# Fitting a minibinder to a surface of rings and charges

How can a small protein cover exposed aromatic rings while also satisfying the charged groups beside them? That is the problem at this site on nucleoside 2-deoxyribosyltransferase from Phycisphaerales, where tryptophans and phenylalanines lie among glutamates and an arginine.

Target sequence: MTTRTLSSIPPGTTPRAAVAGAPLPRTKRRVYLAGKMHGSGNWRLPLVPRLGVEPFGQPIDCGRFIFTGPHFVPFCGQSHEWVGWHAGVEQHDSSPWPAPEFSRPRWVVPGLCMEWIRESDLFFAWINATDCHATLLELGWAHALGKPVYLAFSTRDLARQMWFARHCPRTTAHVHASPAEALDRALAWEVPFE

Starting binder: ETKAERDAKYLKAIKHINREILKMARIFLAEAEAAGLEDEAKALREAVKMIEAVINADTYEEAKQLFKEFKEYADKDMSFLN

Modelled complex:
């Protein structure tokens, strides 16, 4: 962007930010990929092949979109009080036990997720179970931060049960056979301007 | 990838993770101090020192050992955060 974008901003609103000089293109959608981690088959790994590669914990250009988080694998080392992350040891972890030195205590996790959601242009959630408590909390944060929300349900029954989430502002919801299918549709979604 | 290259990468990763932990530990310390929660504040001050030692390590093996010590401490003496 040059400086010309500012001329269209209505009075009394926050100006749309000028194009940043970030290493990743600003025009790609920045997406937070929410969804239950435990028992969900590491569904993010095929979509984010550079997960855990340098620079750590920074947005990742995945070609079609920029991944803002969460920068975790599903389980931390030797206790459920620690959340693991692989620092580029493997492209994807076939072991259930990541190395303990690449983990975070759980009390760090909510603050990190909030920061990563704030960095996103789109909050995407893959909902494949009813016990996705952290995902639903993150959804509330995303709404409070004014983020558009794409809810992808694995079944019609889950979508019916979560009617409250589906009817929140700036939210679209669909049933999908897989997270990859859902993300394809989410990236094509024409989100209304703020 | 050589062992030296891998260890350098792993050292960067451990330090990054511990900088994340340090940020939150300092926030919780400030909250504990403001609330007069002296036992929690004392535990968090020690945790900050241990996390800083990991961040300042010169080698991956040193960082790994220091992180192991921090993790054991956190599991034992910081259960109030669990």
């Amino acid at each position: 962007m040059t400086t010309r974008t500012l001329s269209s901003i209505p009075p009394g609103t926050t100006p749309r930010a000028a194009v940043a000089g970030a290493p990743l293109p600003r025009t790609k959608r920045r997406v937070y990929l929410a969804g239950k981690m435990h028992g969900s088959g590491n569904w993010r790994l095929p979509l984010v092949p550079r997960l855990g590669v340098e620079p750590f914990g920074q947005p990742i250009d995945c070609g079609r979109f920029i991944f803002t988080g969460p920068h975790f694998v599903p389980f931390c080392g030797q206790s459920h009080e620690w959340v693991g992350w692989h620092a580029g040891v493997e492209q994807h972890d076939s072991s259930p036990w990541p190395a303990p030195e690449f983990s975070r205590p759980r009390w760090v996790v909510p603050g990190l997720c909030m920061e990563w959601i704030r960095e996103s242009d789109l909050f995407f959630a893959w909902i494949n179970a009813t016990d996705c408590h952290a995902t639903l909390l993150e959804l509330g944060w995303a709404h409070a931060l004014g983020k558009p929300v794409y809810l992808a349900f694995s079944t019609r029954d889950l979508a019916r049960q979560m009617w409250f989430a589906r009817h929140c502002p700036r939210t679209t919801a669909h049933v999908h056979a897989s997270p990859a299918e859902a993300l394809d549709r989410a990236l094509a979604w024409e989100v209304p301007f703020e | 990838e050589t062992k030296a290259e891998r260890d350098a990468k792993y050292l960067k990763a451990i330090k990054h993770i511990n900088r994340e932990i340090l940020k939150m530990a300092r926030i919780f310390l400030a909250e504990a101090e403001a609330a007069g929660l002296e036992d929690e504040a004392k535990a968090l001050r020690e945790a900050v020192k241990m996390i800083e030692a990991v961040i300042n390590a010169d080698t991956y093996e040193e960082a790994k050992q220091l992180f192991k010590e921090f993790k054991e401490y956190a599991d034992k003496d910081m259960s109030f955060l669990n």

The 82-residue binder meets the target through helices 1 and 3. Every structure and outcome here is a computed prediction, with no measurement behind it. Each variant is compared with the baseline, the best design so far.

## 1. E20V

On helix 1, the binder's Glu20 forms a salt bridge with the target's Arg104 and rests against Leu112. Does E20V make a better binder?

No, it is predicted to be far worse, with no reliable pose. Valine cannot pair with arginine, so the lost salt bridge is a likely cause.

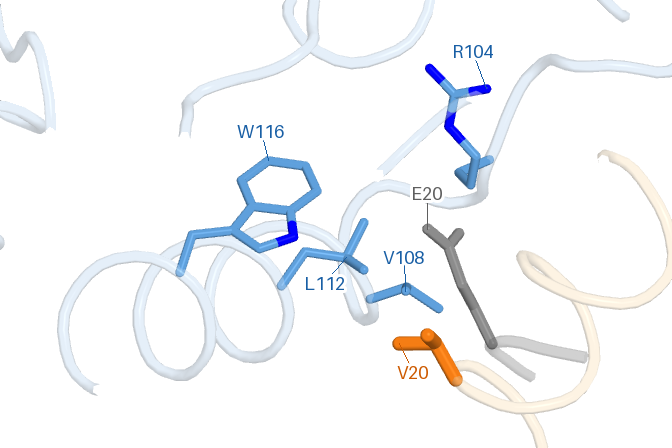
E20V near Arg104 and Leu112, with the old side chain gray, the new one orange and target residues blue. Each close-up shows one of several predicted models, with close polar atoms joined by dashes; a bond that most other predictions lack is treated as absent in the text.

## 2. E20V and L81E

This variant replaces the same glutamate and also Leu81, which touches the target's Trp107 from helix 3. Does the pair hurt binding?

Yes, predicted binding suffers badly, and the binder finds no convincing placement. E20V does that alone, so we learn only that L81E cannot rescue it.

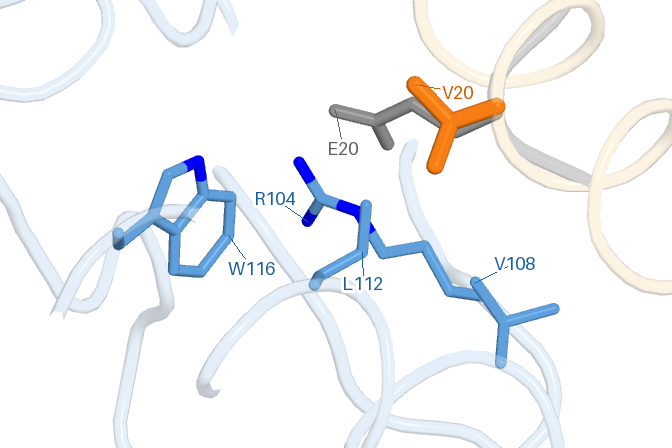
E20V near Arg104 and Leu112, with the variant laid onto the baseline pose.

## 3. A13I and E20A

The binder's Ala13 sits against the target's Phe56 and Phe102, while Glu20 pairs with Arg104. Would A13I with E20A be a step backward?

Yes, a large one in the prediction, leaving the pose uncertain. Alanine cannot form the salt bridge and isoleucine may crowd the rings, but their effects cannot be separated.

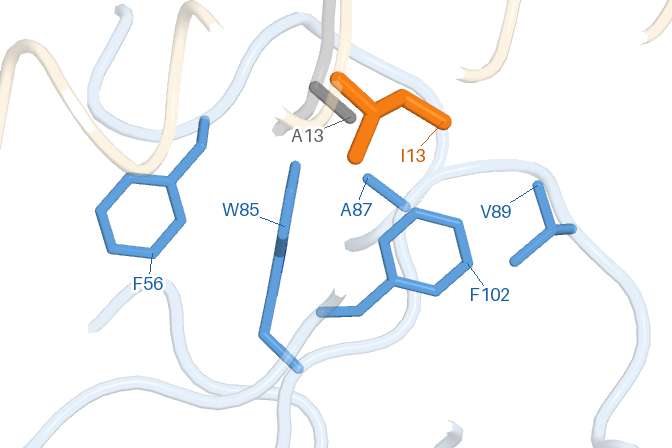
A13I beside the target's Phe56 and Phe102.

## 4. K71M and N82H

Lys71 on helix 3 lies against the target's Trp82, and the binder's terminal Asn82 grazes the target's Glu81. Do K71M and N82H improve the binder?

Yes, predicted binding improves, and this becomes the baseline. Met71 keeps the tryptophan contact, His82 settles against Glu81, and the binder's Ala13 gains the target's Pro55. An uncharged chain may suit the ring better, and histidine offers more surface, though either mutation could be responsible.

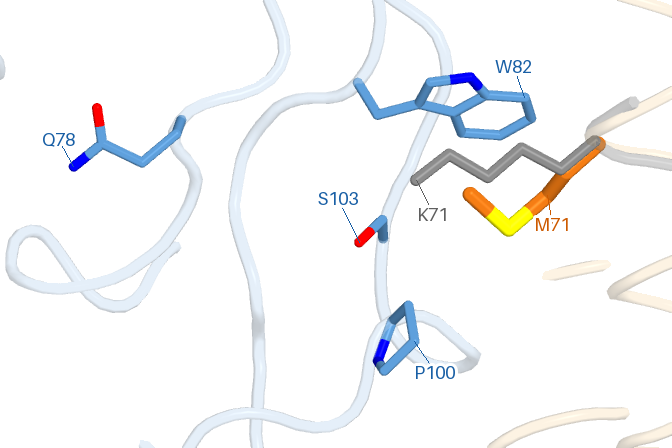
K71M near the target's Trp82 and Pro100.

## 5. F70E

Phe70, also on helix 3, contacts the target's Trp82. Before ordering F70E, should we expect it to hurt?

Yes, computed binding falls sharply, and no trustworthy pose emerges. A carboxylate is probably a poor substitute for a nonpolar ring here, and it may also disturb the binder's own packing.

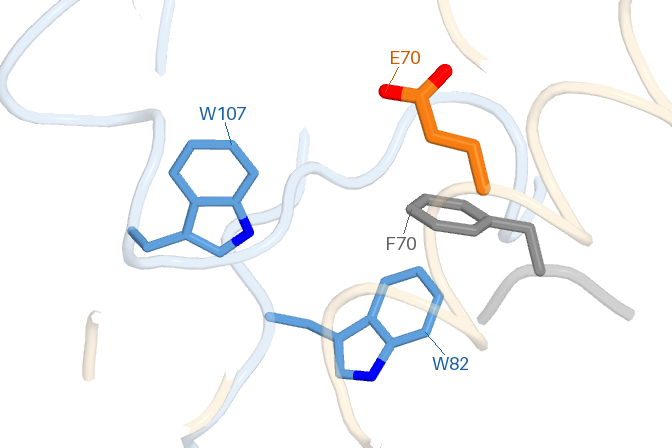
F70E with the target's Trp82 and Trp107.

## 6. M78Y

Met78 on helix 3 leans on the target's Trp107. Is M78Y a step backward?

Yes, predicted binding worsens. Tyr78 leaves Trp107 and only brushes Glu81. The binder's Phe80 picks up Trp107 and Met24 reaches Gly111, but Lys12 loses Phe56 and Ala13 loses Pro55. Flexible methionine seems to fit where a rigid ring does not.

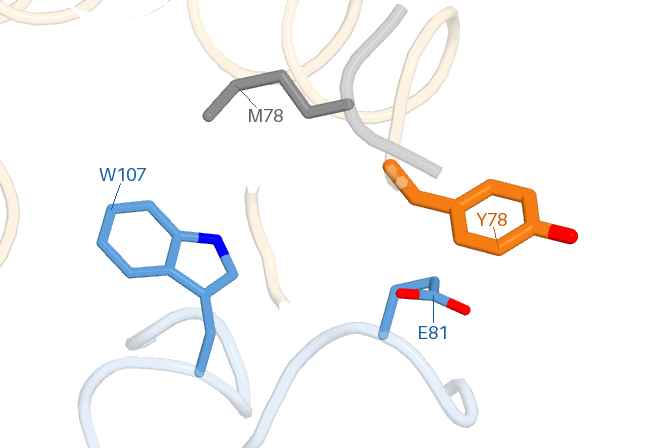
M78Y with the target's Glu81 and Trp107.

## 7. M24F

Met24 on helix 1 touches the target's Trp107 and Val108. Does M24F make a better binder?

Yes, the prediction improves, and M24F joins the baseline. Phe24 gives up Trp107 but covers Val108, Gly111 and Leu112. Glycine has no side chain, so it plausibly leaves room for a flat ring against the target helix. Elsewhere, the binder's Tyr10 gains Val89 and Lys12 forms a salt bridge with Glu54, while Ala13 loses Pro55.

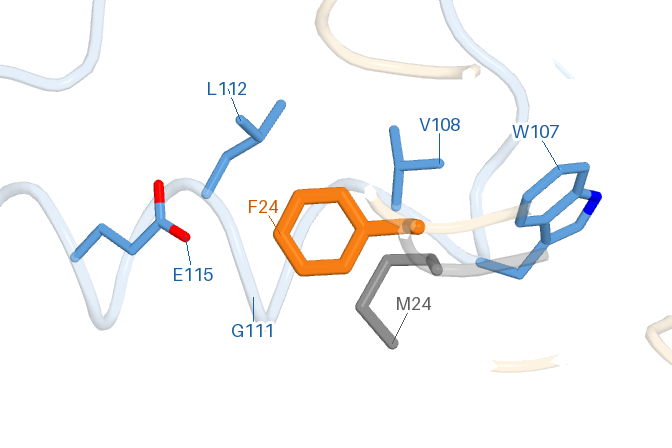
M24F beside the target's Val108, Gly111 and Leu112.

## 8. E20K and A74G

The binder's Glu20 pairs with Arg104, and Ala74 on helix 3 touches the target's Trp82. Do E20K and A74G hurt binding?

Yes, predicted binding is far worse, without a dependable pose. Lysine may repel the arginine, while glycine removes a methyl contact and may loosen the helix.

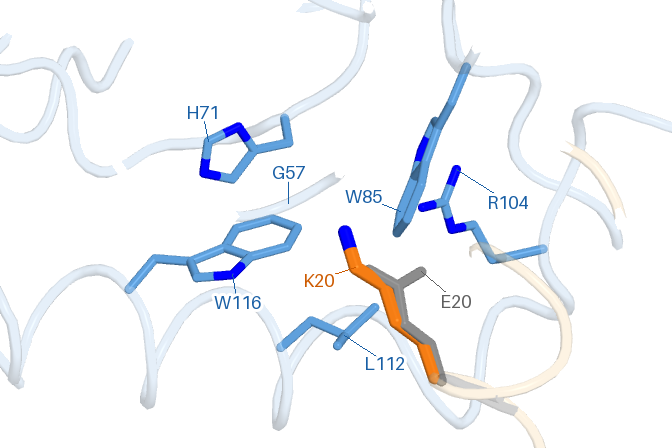
E20K near Arg104 and Leu112, with the variant laid onto the baseline pose.

## 9. Y10W and D75I

Tyr10 on helix 1 contacts the target's Val89 and Phe102, and Asp75 on helix 3 hydrogen-bonds to Trp82. Would Y10W with D75I set the binder back?

Yes, greatly, according to the prediction, which cannot place it with confidence. Isoleucine cannot make that hydrogen bond and tryptophan may be too bulky, but neither is tested alone.

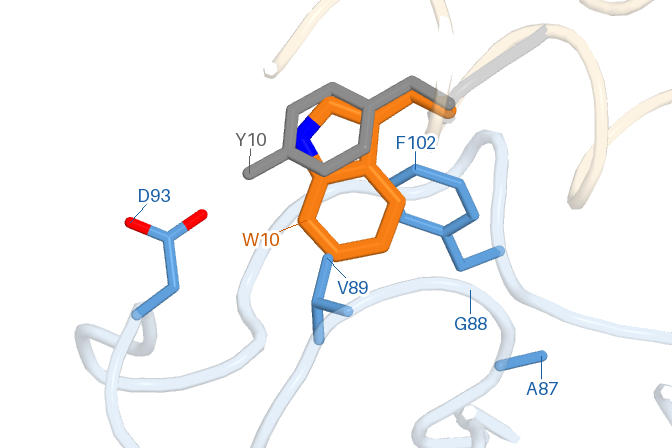
Y10W near Val89 and Phe102, with the variant laid onto the baseline pose.

## 10. I17V and E20L

Ile17 lies against the target's Phe102 and Arg104, one helical turn from Glu20 and its salt bridge. Do I17V and E20L give a better binder?

No, a much worse one is predicted, in a different pose. Val17 now meets the target's Phe56, Trp82 and Leu112, and Leu20 meets Leu112 and Glu115. Both have left Arg104, suggesting that the new packing cannot replace the original anchorage.

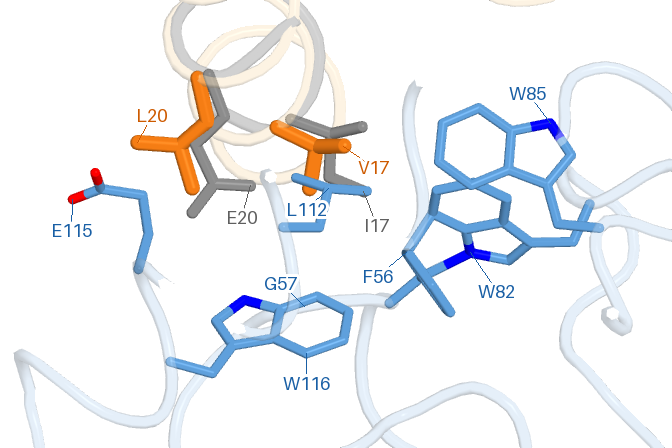
I17V and E20L near Phe56, Trp82, Leu112 and Glu115, with the old binder laid onto the new pose.

## 11. R6Q and K64H

Arg6 on helix 1 forms a salt bridge with the target's Asp93, and Lys64 on helix 3 rests against Glu101. Should we expect R6Q with K64H to hurt?

Yes, modelled binding drops steeply and the pose is unresolved. Both mutations remove positive charge beside acidic target residues, a plausible cause, though their shares are unknown.

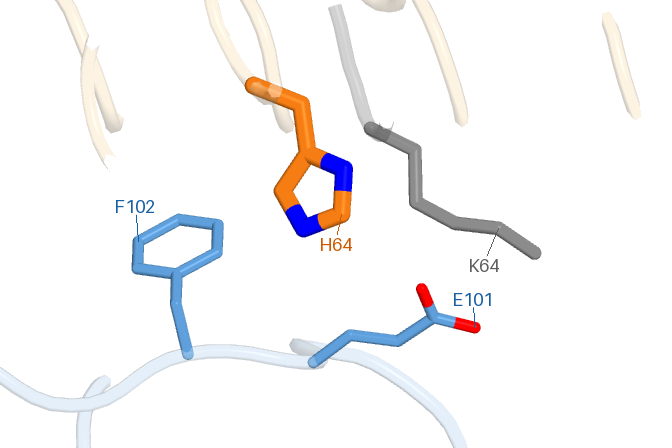
K64H near the target's Glu101 and Phe102.

## 12. E20M and L81M

The binder's Glu20 contacts Arg104 and Leu112, and its Leu81 contacts Trp107. Are E20M and L81M a step backward?

Yes, predicted binding worsens, and the binder adopts another pose. Met81 stays on Trp107, while Met20 lies against Leu112, Glu115 and Trp116. This packing may partly offset the lost salt bridge, although L81M could also contribute.

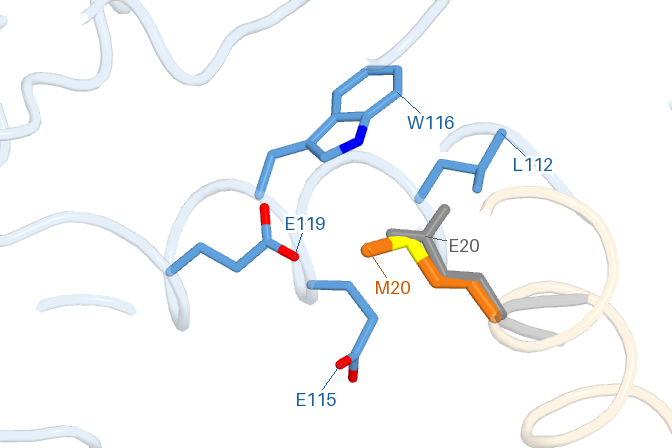
E20M near Leu112, Glu115 and Trp116, with the old binder laid onto the new pose.

## 13. F67Y

Phe67 on helix 3 touches the target's Trp82, Pro100 and Glu101. Does F67Y improve the binder?

No, predicted binding is about the same, so the baseline keeps phenylalanine. Tyr67 retains Trp82 and Glu101, loses Pro100 and hydrogen-bonds to the backbone of Ser103. That bond may only repay the lost contact and the cost of taking a hydroxyl out of water.

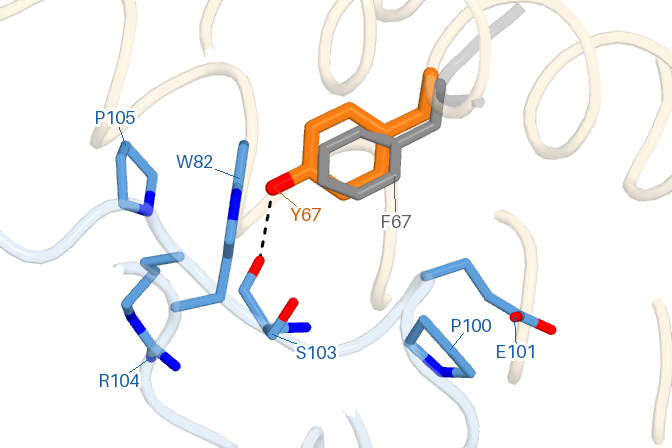
F67Y among the target's Trp82, Pro100, Glu101 and Ser103.

## 14. K9E and I21M

On helix 1, Lys9 touches the target's Gly88, and Ile21 fits against Pro105 and Trp107. Do K9E and I21M harm binding?

Yes, severely in the prediction, with no credible pose. Reversing a charge near an acidic loop could be costly, as could losing isoleucine's branched shape, but the contacts do not settle which.

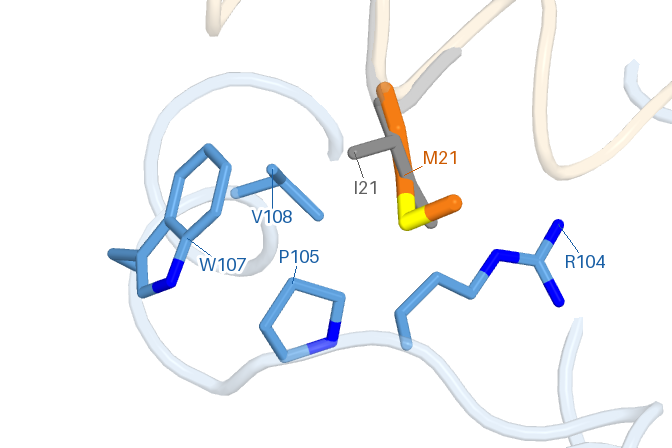
I21M near Pro105 and Trp107, with the variant laid onto the baseline pose.

## 15. I14Y and F24Q

Ile14 on helix 1 contacts the target's Glu101 and Phe102, while Phe24 covers Val108, Gly111 and Leu112. Would I14Y with F24Q be a step backward?

Yes, predicted binding is far worse, and the pose shifts. Tyr14 keeps only Glu101, and Gln24 touches Trp107 and Val108. The binder also loses Tyr10's contact with Val89, Lys12's salt bridge with Glu54 and Phe67's contact with Glu101. Poorer nonpolar packing at either mutated position could explain the shift.

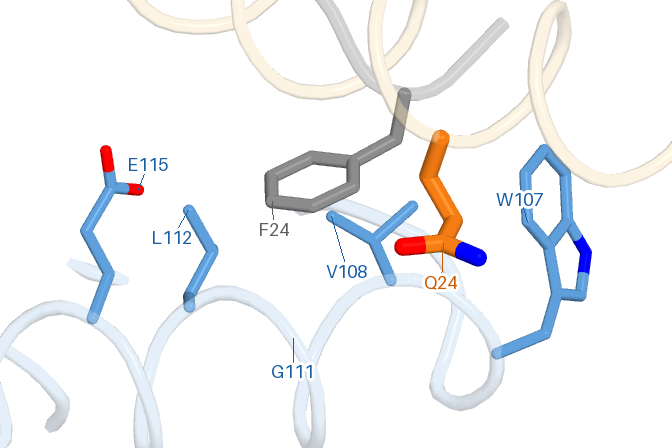
F24Q beside the target's Trp107, Val108, Gly111 and Leu112.

## What this target wants

The best design carries M24F, K71M and N82H. It is predicted to bind better than the starting binder, with a confidently modelled interface.

Final binder: ETKAERDAKYLKAIKHINREILKFARIFLAEAEAAGLEDEAKALREAVKMIEAVINADTYEEAKQLFKEFMEYADKDMSFLH

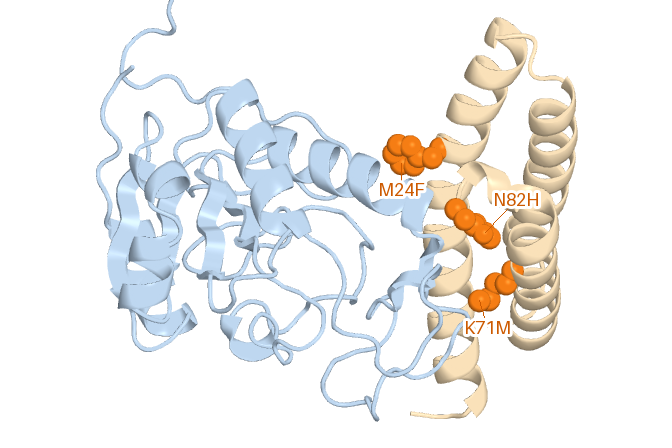
The final complex, with the target pale blue, the binder pale orange and the mutated side chains as orange spheres.

The predictions favor glutamate at binder position 20, facing the target's Arg104. Every variant replacing it fares worse, although only E20V tests this alone. They also favor nonpolar cover: Phe24 over the target's Gly111, Phe70 against Trp82 and flexible Met78 against Trp107. Position 67 accepts phenylalanine or tyrosine, and Met71 and His82 are supported as a pair.

Evidence elsewhere comes from paired mutations and is less specific. It favors keeping the binder's Tyr10, Ala13, Ile14 and Ile17 around the target's Phe102, Ile21 on Trp107, Asp75 bonded to Trp82, and Arg6 and Lys64 beside Asp93 and Glu101. Above all, the predictions argue against trading the Arg104 salt bridge for nonpolar contact, putting an acid at position 70 or placing tyrosine at position 78.